# Designing a minibinder for an acidic OB-fold surface

Carboxylates and bare backbone make a demanding binding site. A carboxylate gives up its water reluctantly, while a glycine offers almost nothing for a side chain to grip. This site, on an OB-fold protein from Levilactobacillus, combined both features with a few nonpolar side chains.

Target sequence: MSLDDFIGNPERYEGKNIKTSGTVSYIQRESDNNTMDYVVLNNSDDSAATVTEIEVEDMHDNHITEGDNITVEGGGLTQTVKLHGKTLKSDIIVDSVIVN

Starting minibinder, 90 residues: MSEAKARRRFQRFLERKSERFIRRFLASGSRRAEATTPARVTFGRRTFRAVLTLELVGRRFEARYRYEDERDDRPIPIPRELLRELLAAA

Backbone model:
């Protein structure tokens, strides 16, 4: 599905399996939890973004860094999260990830 | 994906859902002592189903979940930052 559709309508996809792609614009290790990264995915024109939550093991196994275009699959939900001065309104708990 | 890894993902989904539910509860000004909601997420072809329960016990929120096919509740941790928000709102 398109990242734009998810970002624009996150409540529609609550608890649904989401498979989408985006560009990694920011990575932040979760405070007090060294097993998880918050990974911000931008849509193609950088007009919108979502947070995703990816296990550090998966980040390492796939060599994910800022600038990568990645495909994620996981459970979608609405969420309000502040990261690096930005407020994001959607989230994906990532089950699997690959670098495109 | 291993069963253990899938369960960790589901637990994280439950944590996020409980945080959002607590914040919504605070914003509404509700005085209810207990609330329940179904929690359901699909990862690939696996669907996990549970009932999430939030209780206000004195000045504490307690969050628990139970898989629909199990009898016993399991605890959900509530982050310290959110607990501070709860206490400030009370």
């Amino acid at each position: 599905m398109s990242l734009d559709d998810f970002i624009g309508n996150p409540e529609r996809y609550e608890g649904k399996n989401i498979k989408t792609s985006g560009t990694v614009s920011y990575i932040q290790r979760e405070s007090d939890n060294n097993t998880m990264d918050y990974v911000v995915l931008n849509n193609s024109d950088d007009s919108a973004a979502t947070v995703t939550e990816i296990e550090v093991e998966d980040m390492h196994d796939n060599h994910i860094t800022e600038g990568d275009n990645i495909t994620v699959e996981g459970g979608g939900l609405t969420q309000t999260v502040k990261l690096h001065g930005k407020t994001l309104k959607s989230d994906i708990i990532v089950d699997s990830v690959i670098v495109n | 994906m291993s069963e253990a890894k899938a369960r960790r993902r589901f637990q994280r989904f439950l944590e996020r859902k409980s945080e959002r539910f607590i914040r919504r509860f605070l914003a509404s000004g509700s005085r209810r002592a207990e609330a329940t909601t179904p929690a359901r997420v699909t990862f690939g072809r696996r669907t996990f189903r549970a009932v999430l329960t939030l209780e206000l016990v004195g000045r504490r929120f307690e969050a628990r979940y139970r898989y629909e096919d199990e009898r016993d509740d399991r605890p959900i941790p509530i982050p310290r930052e959110l607990l501070r928000e709860l206490l400030a709102a009370a």

The starting design met the target mainly through helix 1, rich in arginine and lysine, and through strand 1. Each mutant was made from the best design so far and compared with it, and every mutation was in the binder. All structures and changes in binding were computed, not measured.

## Helix 1 and strand 1

Mutant K5R, assessed against the target, showed no real change in predicted affinity. In helix 1, the lysine had formed a salt bridge with target D58. Arginine kept it, reached target E55 as well, and hydrogen-bonded to the backbone of target D95. The additional contacts brought no evident benefit, and the lysine stayed.

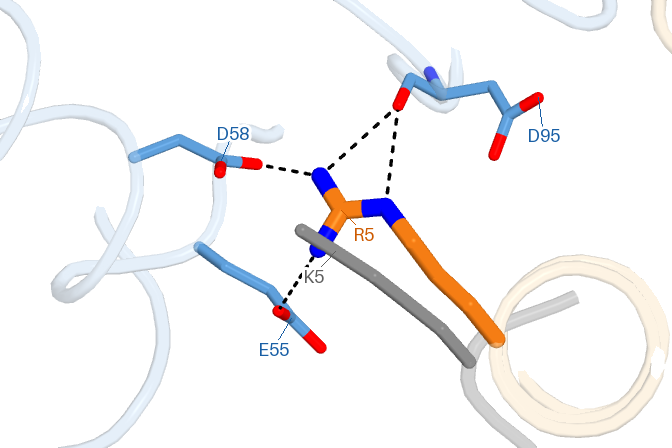
K5R beside target E55, D58 and D95, with the old side chain gray, the new one orange and target residues blue. Only one of the repeated predictions is pictured each time, with dashes for its possible hydrogen bonds; only those that persist from model to model count as bonds in the text.

As a result of F13I, much of the predicted affinity was lost. The phenylalanine, midway along helix 1, had rested against target G15, L77 and I93, whereas the mutant could not be placed on the target with confidence. Isoleucine is also hydrophobic, but its shorter, branched shape probably could not replace a flat ring. F13 was retained.

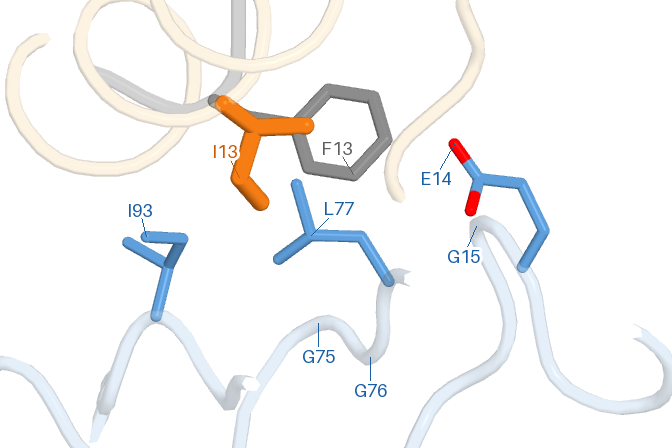
F13I laid onto the earlier design's pose, near target G15, L77 and I93.

After R40A, the binder was predicted to hold the target more tightly, and this became the best design so far. Arginine and alanine alike only grazed target G15 from strand 1, so the contacts did not explain the gain.

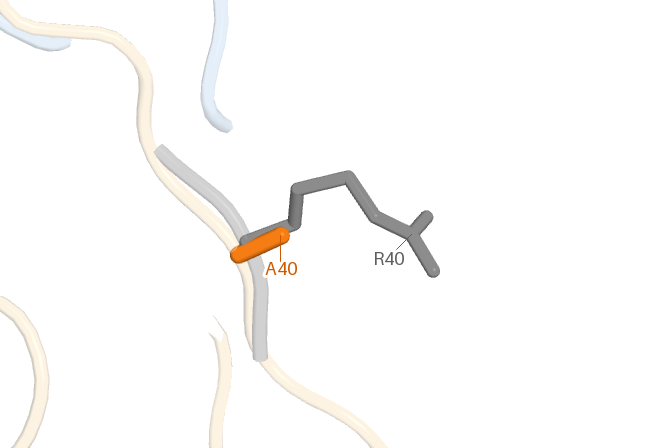
R40A, with no target residue close enough to be drawn.

Mutant K17Y showed a large loss in predicted affinity and was discarded. Tyrosine replaced a salt bridge from helix 1 to target E14 with packing against target E14 and L77. Some contacts formed elsewhere, but binder T42 lost its backbone hydrogen bond to target G15, and binder R9 its bond to the backbone of target V94. The bulky ring may have shifted how the binder sat.

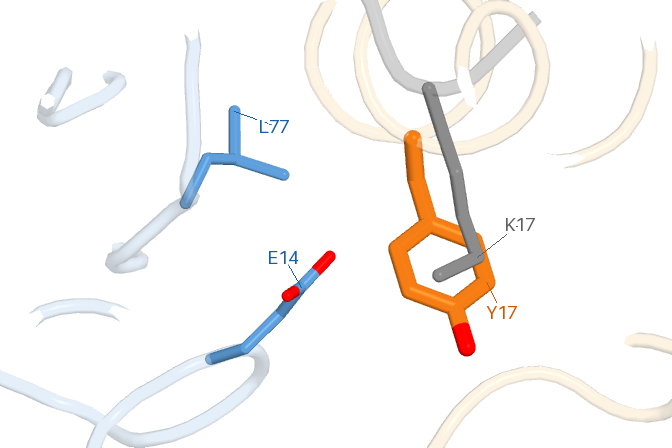
K17Y beside target E14 and L77.

With F43I, predicted affinity fell sharply, and no reliable binding arrangement emerged. From strand 1, the phenylalanine had covered target G74, G75, I93 and D95. Glycines leave the backbone exposed, which suits an aromatic face and presumably suited branched isoleucine much less. The ring stayed.

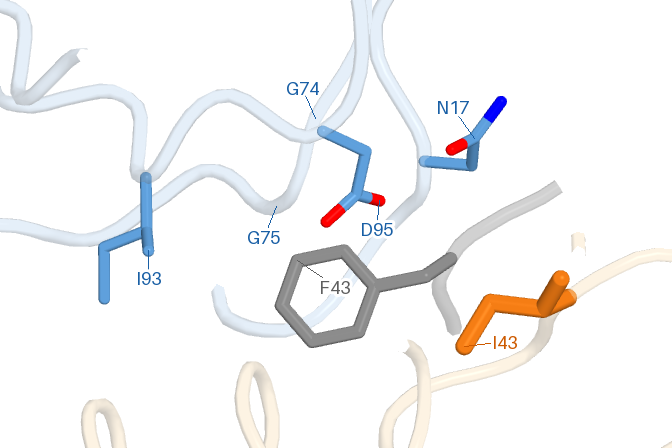
F43I near target G74, G75, I93 and D95.

After R12N, F43I and G44H together, the binder was expected to hold on far more loosely, and its position was uncertain. In helix 1, R12 had paired with target E53 and lain against target M36 and I93, while the backbone of binder loop residue G44 had bonded to target N17. Since F43I was very damaging alone, little could be learned about its companions. None was kept.

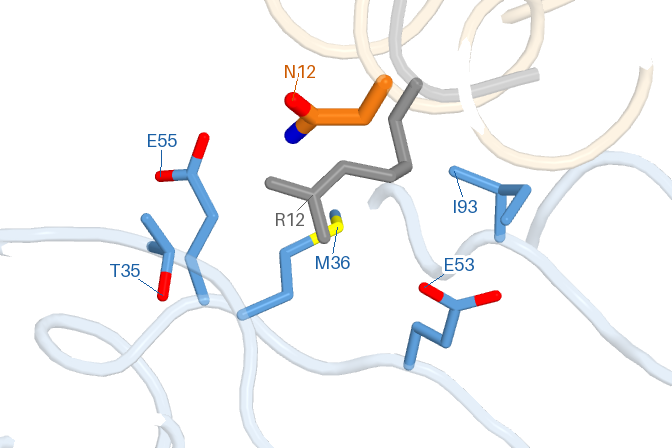
R12N laid onto the earlier design's pose, near target M36, E53 and I93.

## Around target E53 and E55

Mutant R8K showed a loss in predicted affinity and was set aside. Both side chains formed a salt bridge from helix 1 to target E55, so the contacts alone did not distinguish them. Arginine's longer reach and broad guanidinium group may have engaged the carboxylate better.

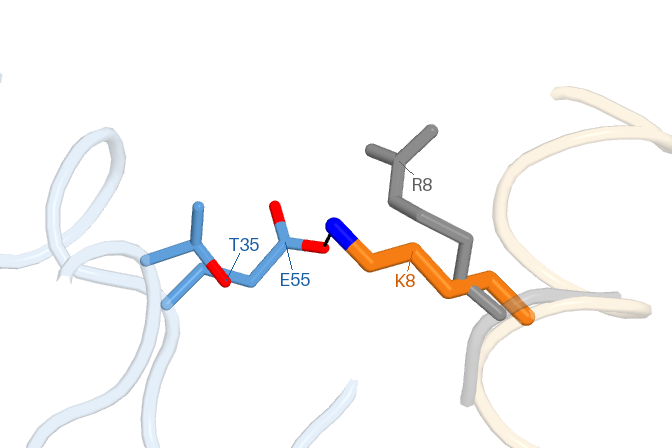
R8K beside target T35 and E55.

As a result of R16P, K17I and F43L, much of the predicted affinity was lost, and the model could not settle on a placement. In helix 1, R16 had paired with target E53, hydrogen-bonded to target Y38 and leaned on target L77, while K17 had paired with target E14. The mutant removed both charges, took away the ring at position 43 and put a proline, which lacks a backbone NH, inside a helix. Any of these could have been responsible, and all were dropped.

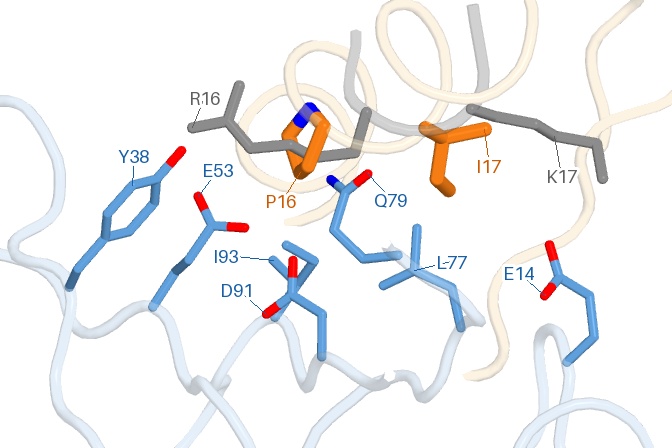
R16P and K17I laid onto the earlier design's pose, near target E14, Y38, E53 and L77.

After R8Y, the modelled grip on the target was far looser. Tyrosine gave up the salt bridge with target E55 and hydrogen-bonded to target N33 and T35, while binder V41 gained contact with target G75. Read alongside R8K, this suggested that positive charge mattered here and that arginine delivered it best. R8 remained.

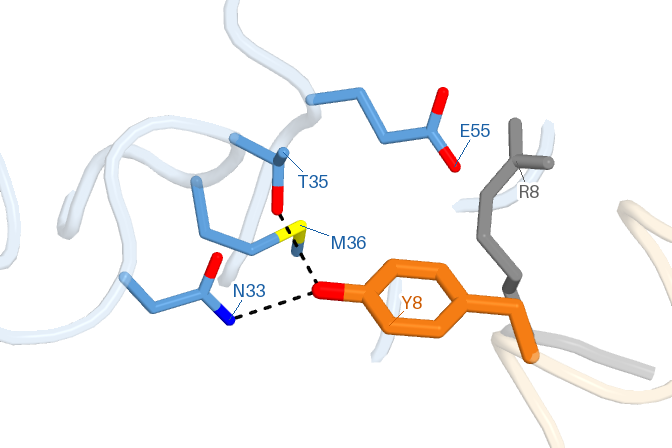
R8Y beside target N33, T35 and E55.

Mutant R9L showed a gain in predicted affinity and became the best design so far. From helix 1, the arginine had formed salt bridges with target E55, D58 and D95 and a hydrogen bond to the backbone of target V94. Leucine gave these up and nestled against target E55, I93 and D95. Binder K5 now touched target E55 and D95 and bonded to the latter's backbone, while binder G44 lost its bond to target N17.

Acidic side chains have nonpolar stems, and with I93 nearby these probably offered leucine a good seat. Burying arginine's charge may have cost more than its salt bridges repaid, especially with K5 and R8 already serving the same carboxylates.

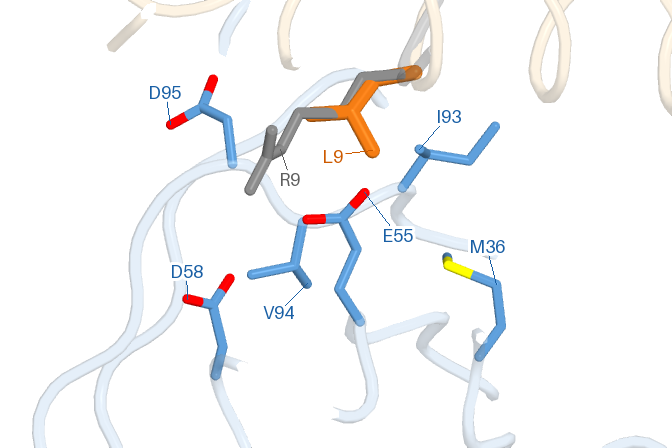
R9L among target E55, D58, I93, V94 and D95.

## Strand 1 and the body of the binder

As a result of L14V, V41A and T42V, predicted affinity was gained, and all three were carried forward. Position 14, in helix 1, had no lasting contact with the target before or after. In strand 1, alanine at 41 still rested on target G15, and valine at 42 kept the backbone hydrogen bond to that glycine, though the contact with target N17 dropped out in this model. Binder F13 gained contact with target E14, and binder F43 lost contact with target G74. The strand may have settled a little differently, but no single mutation could be credited.

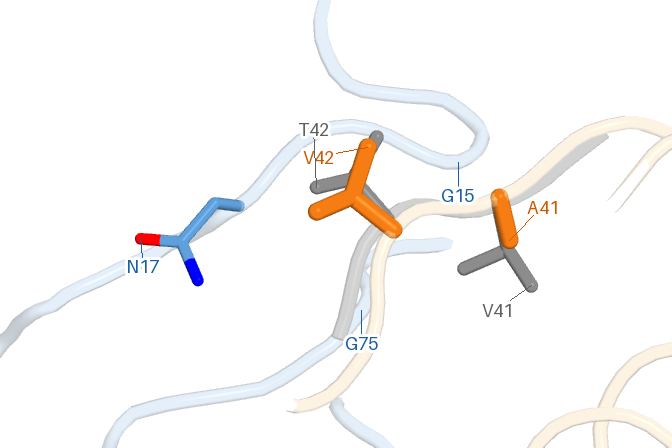
T42V and V41A beside target G15, N17 and G75.

After E34V, A35V and E85A, the binder was expected to hold the target more tightly, making this the best design so far. Positions 34 and 35 lay in strand 1 and position 85 in helix 2, and none engaged the target steadily in either form, so contacts offered no explanation. Valine favors strands and alanine favors helices, so the fold may have been steadied. Removing two glutamates could also have eased repulsion from an acidic target.

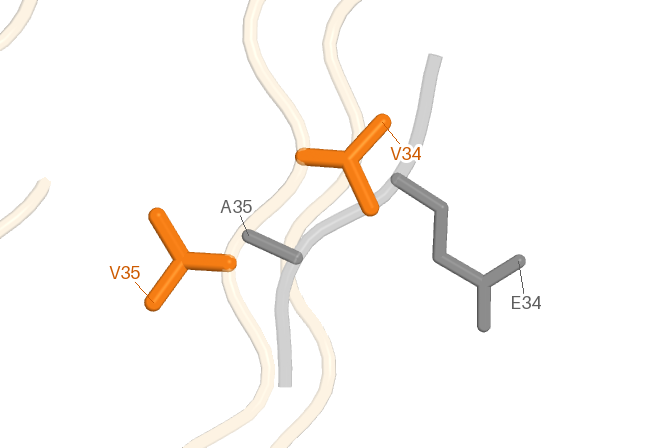
E34V and A35V, with no target residue close enough to be drawn.

## Across the binding face and behind it

Mutant R16K showed a large loss in predicted affinity and was rejected. The arginine in helix 1 had bridged target E30 and E53, hydrogen-bonded to target Y38 and lain against target L77. Lysine kept all but the E30 bridge and also touched target Q79. Although some contacts appeared elsewhere, binder R20 let go of target T78, and binder F13 of target E14. A guanidinium group can serve several partners at once, and lysine's single amino group probably could not sustain the same network.

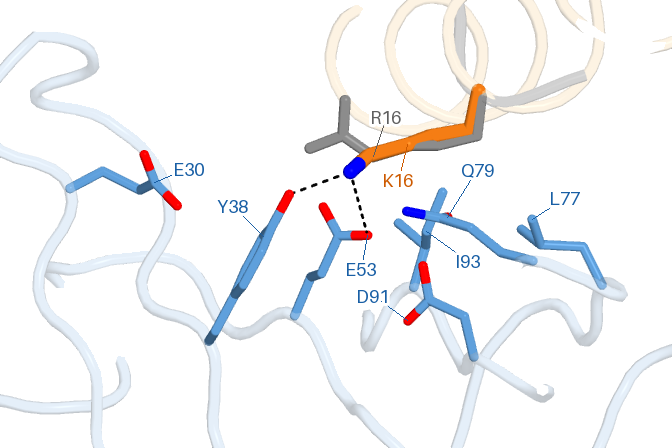
R16K among target E30, Y38, E53, L77 and Q79.

As a result of L52V, predicted affinity was neither gained nor lost, and leucine stayed. Neither side chain made lasting contact with the target from strand 2. The salt bridge between binder K17 and target E14 disappeared without evident cost, hinting that K17Y had suffered from more than the loss of that bridge.

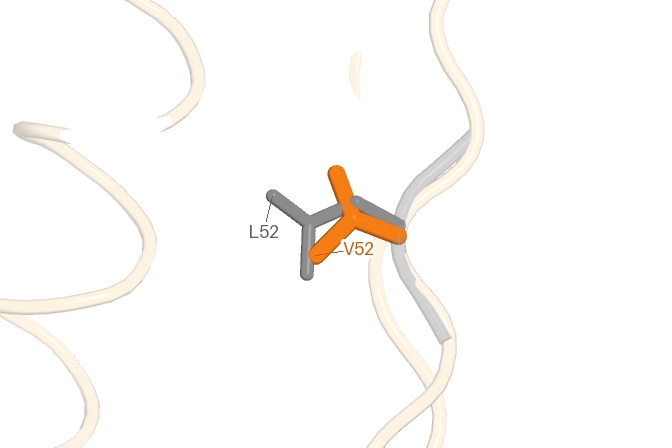
L52V, with no target residue close enough to be drawn.

After F13R, the predicted hold on the target was far weaker, with no dependable placement. The ring in helix 1 had covered target E14, G15, L77 and I93. Despite the nearby glutamate, this largely nonpolar patch was probably a poor home for a charge. With isoleucine also having failed, the position appeared to need both the shape and the hydrophobicity of phenylalanine, which was kept.

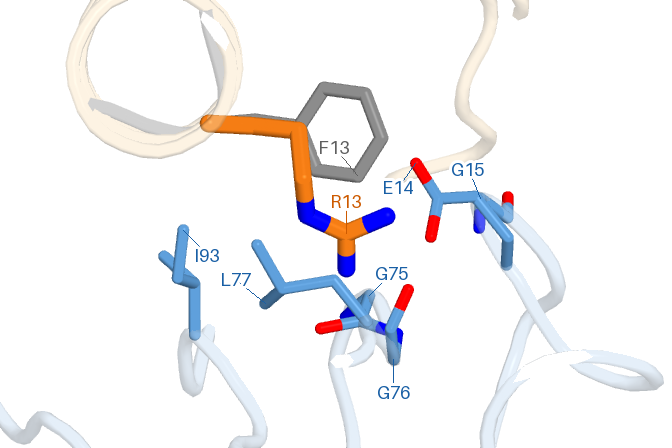
F13R laid onto the earlier design's pose, near target E14, G15, L77 and I93.

Mutant V42T, which restored the original residue in strand 1, showed no real change in predicted affinity, and valine stayed. Both residues made the backbone hydrogen bond to target G15, although only valine touched target N17 in this comparison. The two are similar in shape, and a backbone bond needs neither side chain in particular. The earlier gain from L14V, V41A and T42V therefore probably owed little to position 42.

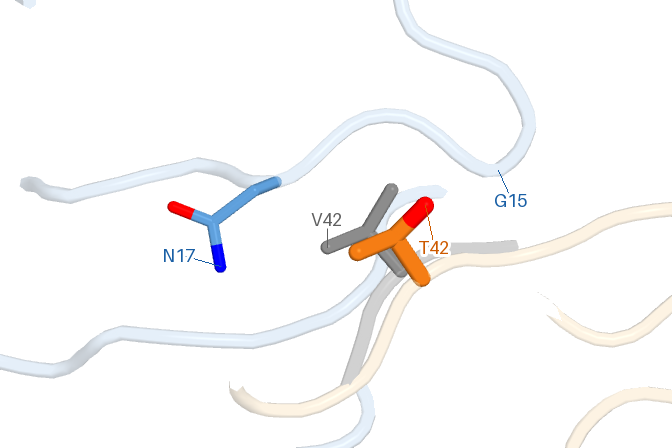
V42T beside target G15 and N17.

## The rim near target E14 and T78

As a result of R20Y, A41Y and E81H, much of the predicted affinity was lost, and none was kept. In helix 1, R20 had paired with target E14, rested on target T78 and bonded to its backbone, whereas tyrosine found no stable partner. In strand 1, tyrosine at 41 lay against target G75 instead of G15, and binder V42 lost its backbone bond to G15. Binder F13 and F43 each lost a contact too, though binder R16 reached target Q79. Position 81, in helix 2, stayed out of contact. The missing arginine and a displaced strand were both plausible causes.

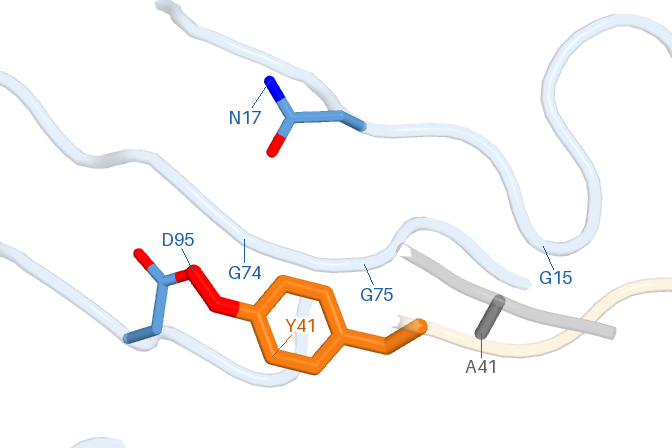
A41Y near target G15, N17, G74 and G75.

After M1I, R20M and E81W, the binder was predicted to hold the target more loosely, and the mutant was set aside. In the N-terminal loop, isoleucine touched target D95 as methionine had, while tryptophan in helix 2 merely brushed target D32. Methionine at 20 rested on target Q79 but could replace neither the salt bridge to target E14 nor the hydrogen bond to target T78. This was the most obvious loss of contacts, although R20 was never changed alone.

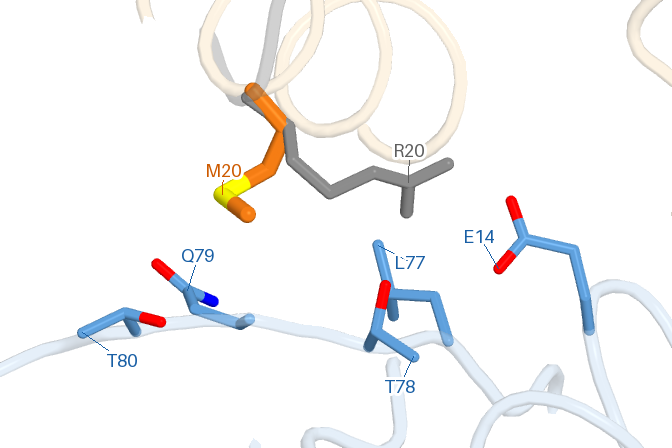
R20M near target E14, T78 and Q79.

## What this target asks of a binder

The best design overall carried R9L, L14V, E34V, A35V, R40A, V41A, T42V and E85A. It was predicted to bind far better than the starting design, and its interface was modelled with confidence.

Final minibinder: MSEAKARRLFQRFVERKSERFIRRFLASGSRRAVVTTPAAAVFGRRTFRAVLTLELVGRRFEARYRYEDERDDRPIPIPRELLRALLAAA

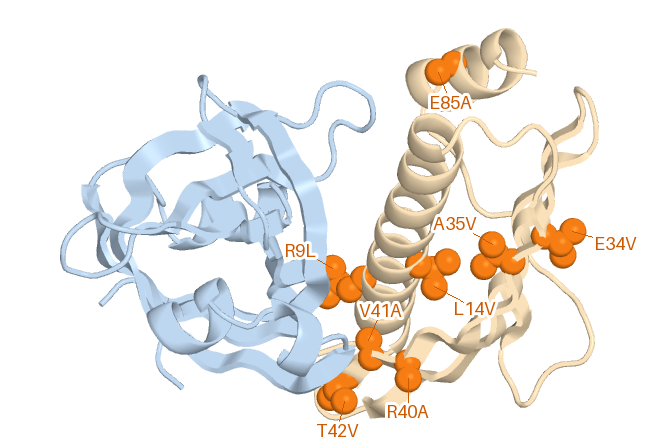
The whole final complex, with the target pale blue, the binder pale orange and side chains that differ from the start as orange spheres.

The predictions favored a nonpolar center ringed by positive charge. At the center, binder F13 covered target G15, L77 and I93, binder F43 covered target G75, I93 and D95, and leucine was preferred to arginine at position 9, which also lay against target I93. Around it, the predictions favored arginine over lysine at position 8, facing target E55, and at position 16, facing target E30, E53 and Y38. Either residue served at position 5. Binder R12 and R20 also met carboxylates and seemed worth keeping, though neither was tested alone.

Along strand 1, the predictions favored alanine over arginine at 40 and accepted valine or threonine at 42, whose backbone paired with target G15. A small residue at 41 and fewer glutamates away from the interface accompanied gains, but only in combination with other mutations. The changes to avoid, by these predictions, were replacing either phenylalanine, trading R8 or R16 for lysine, and placing tyrosine at 8 or 17.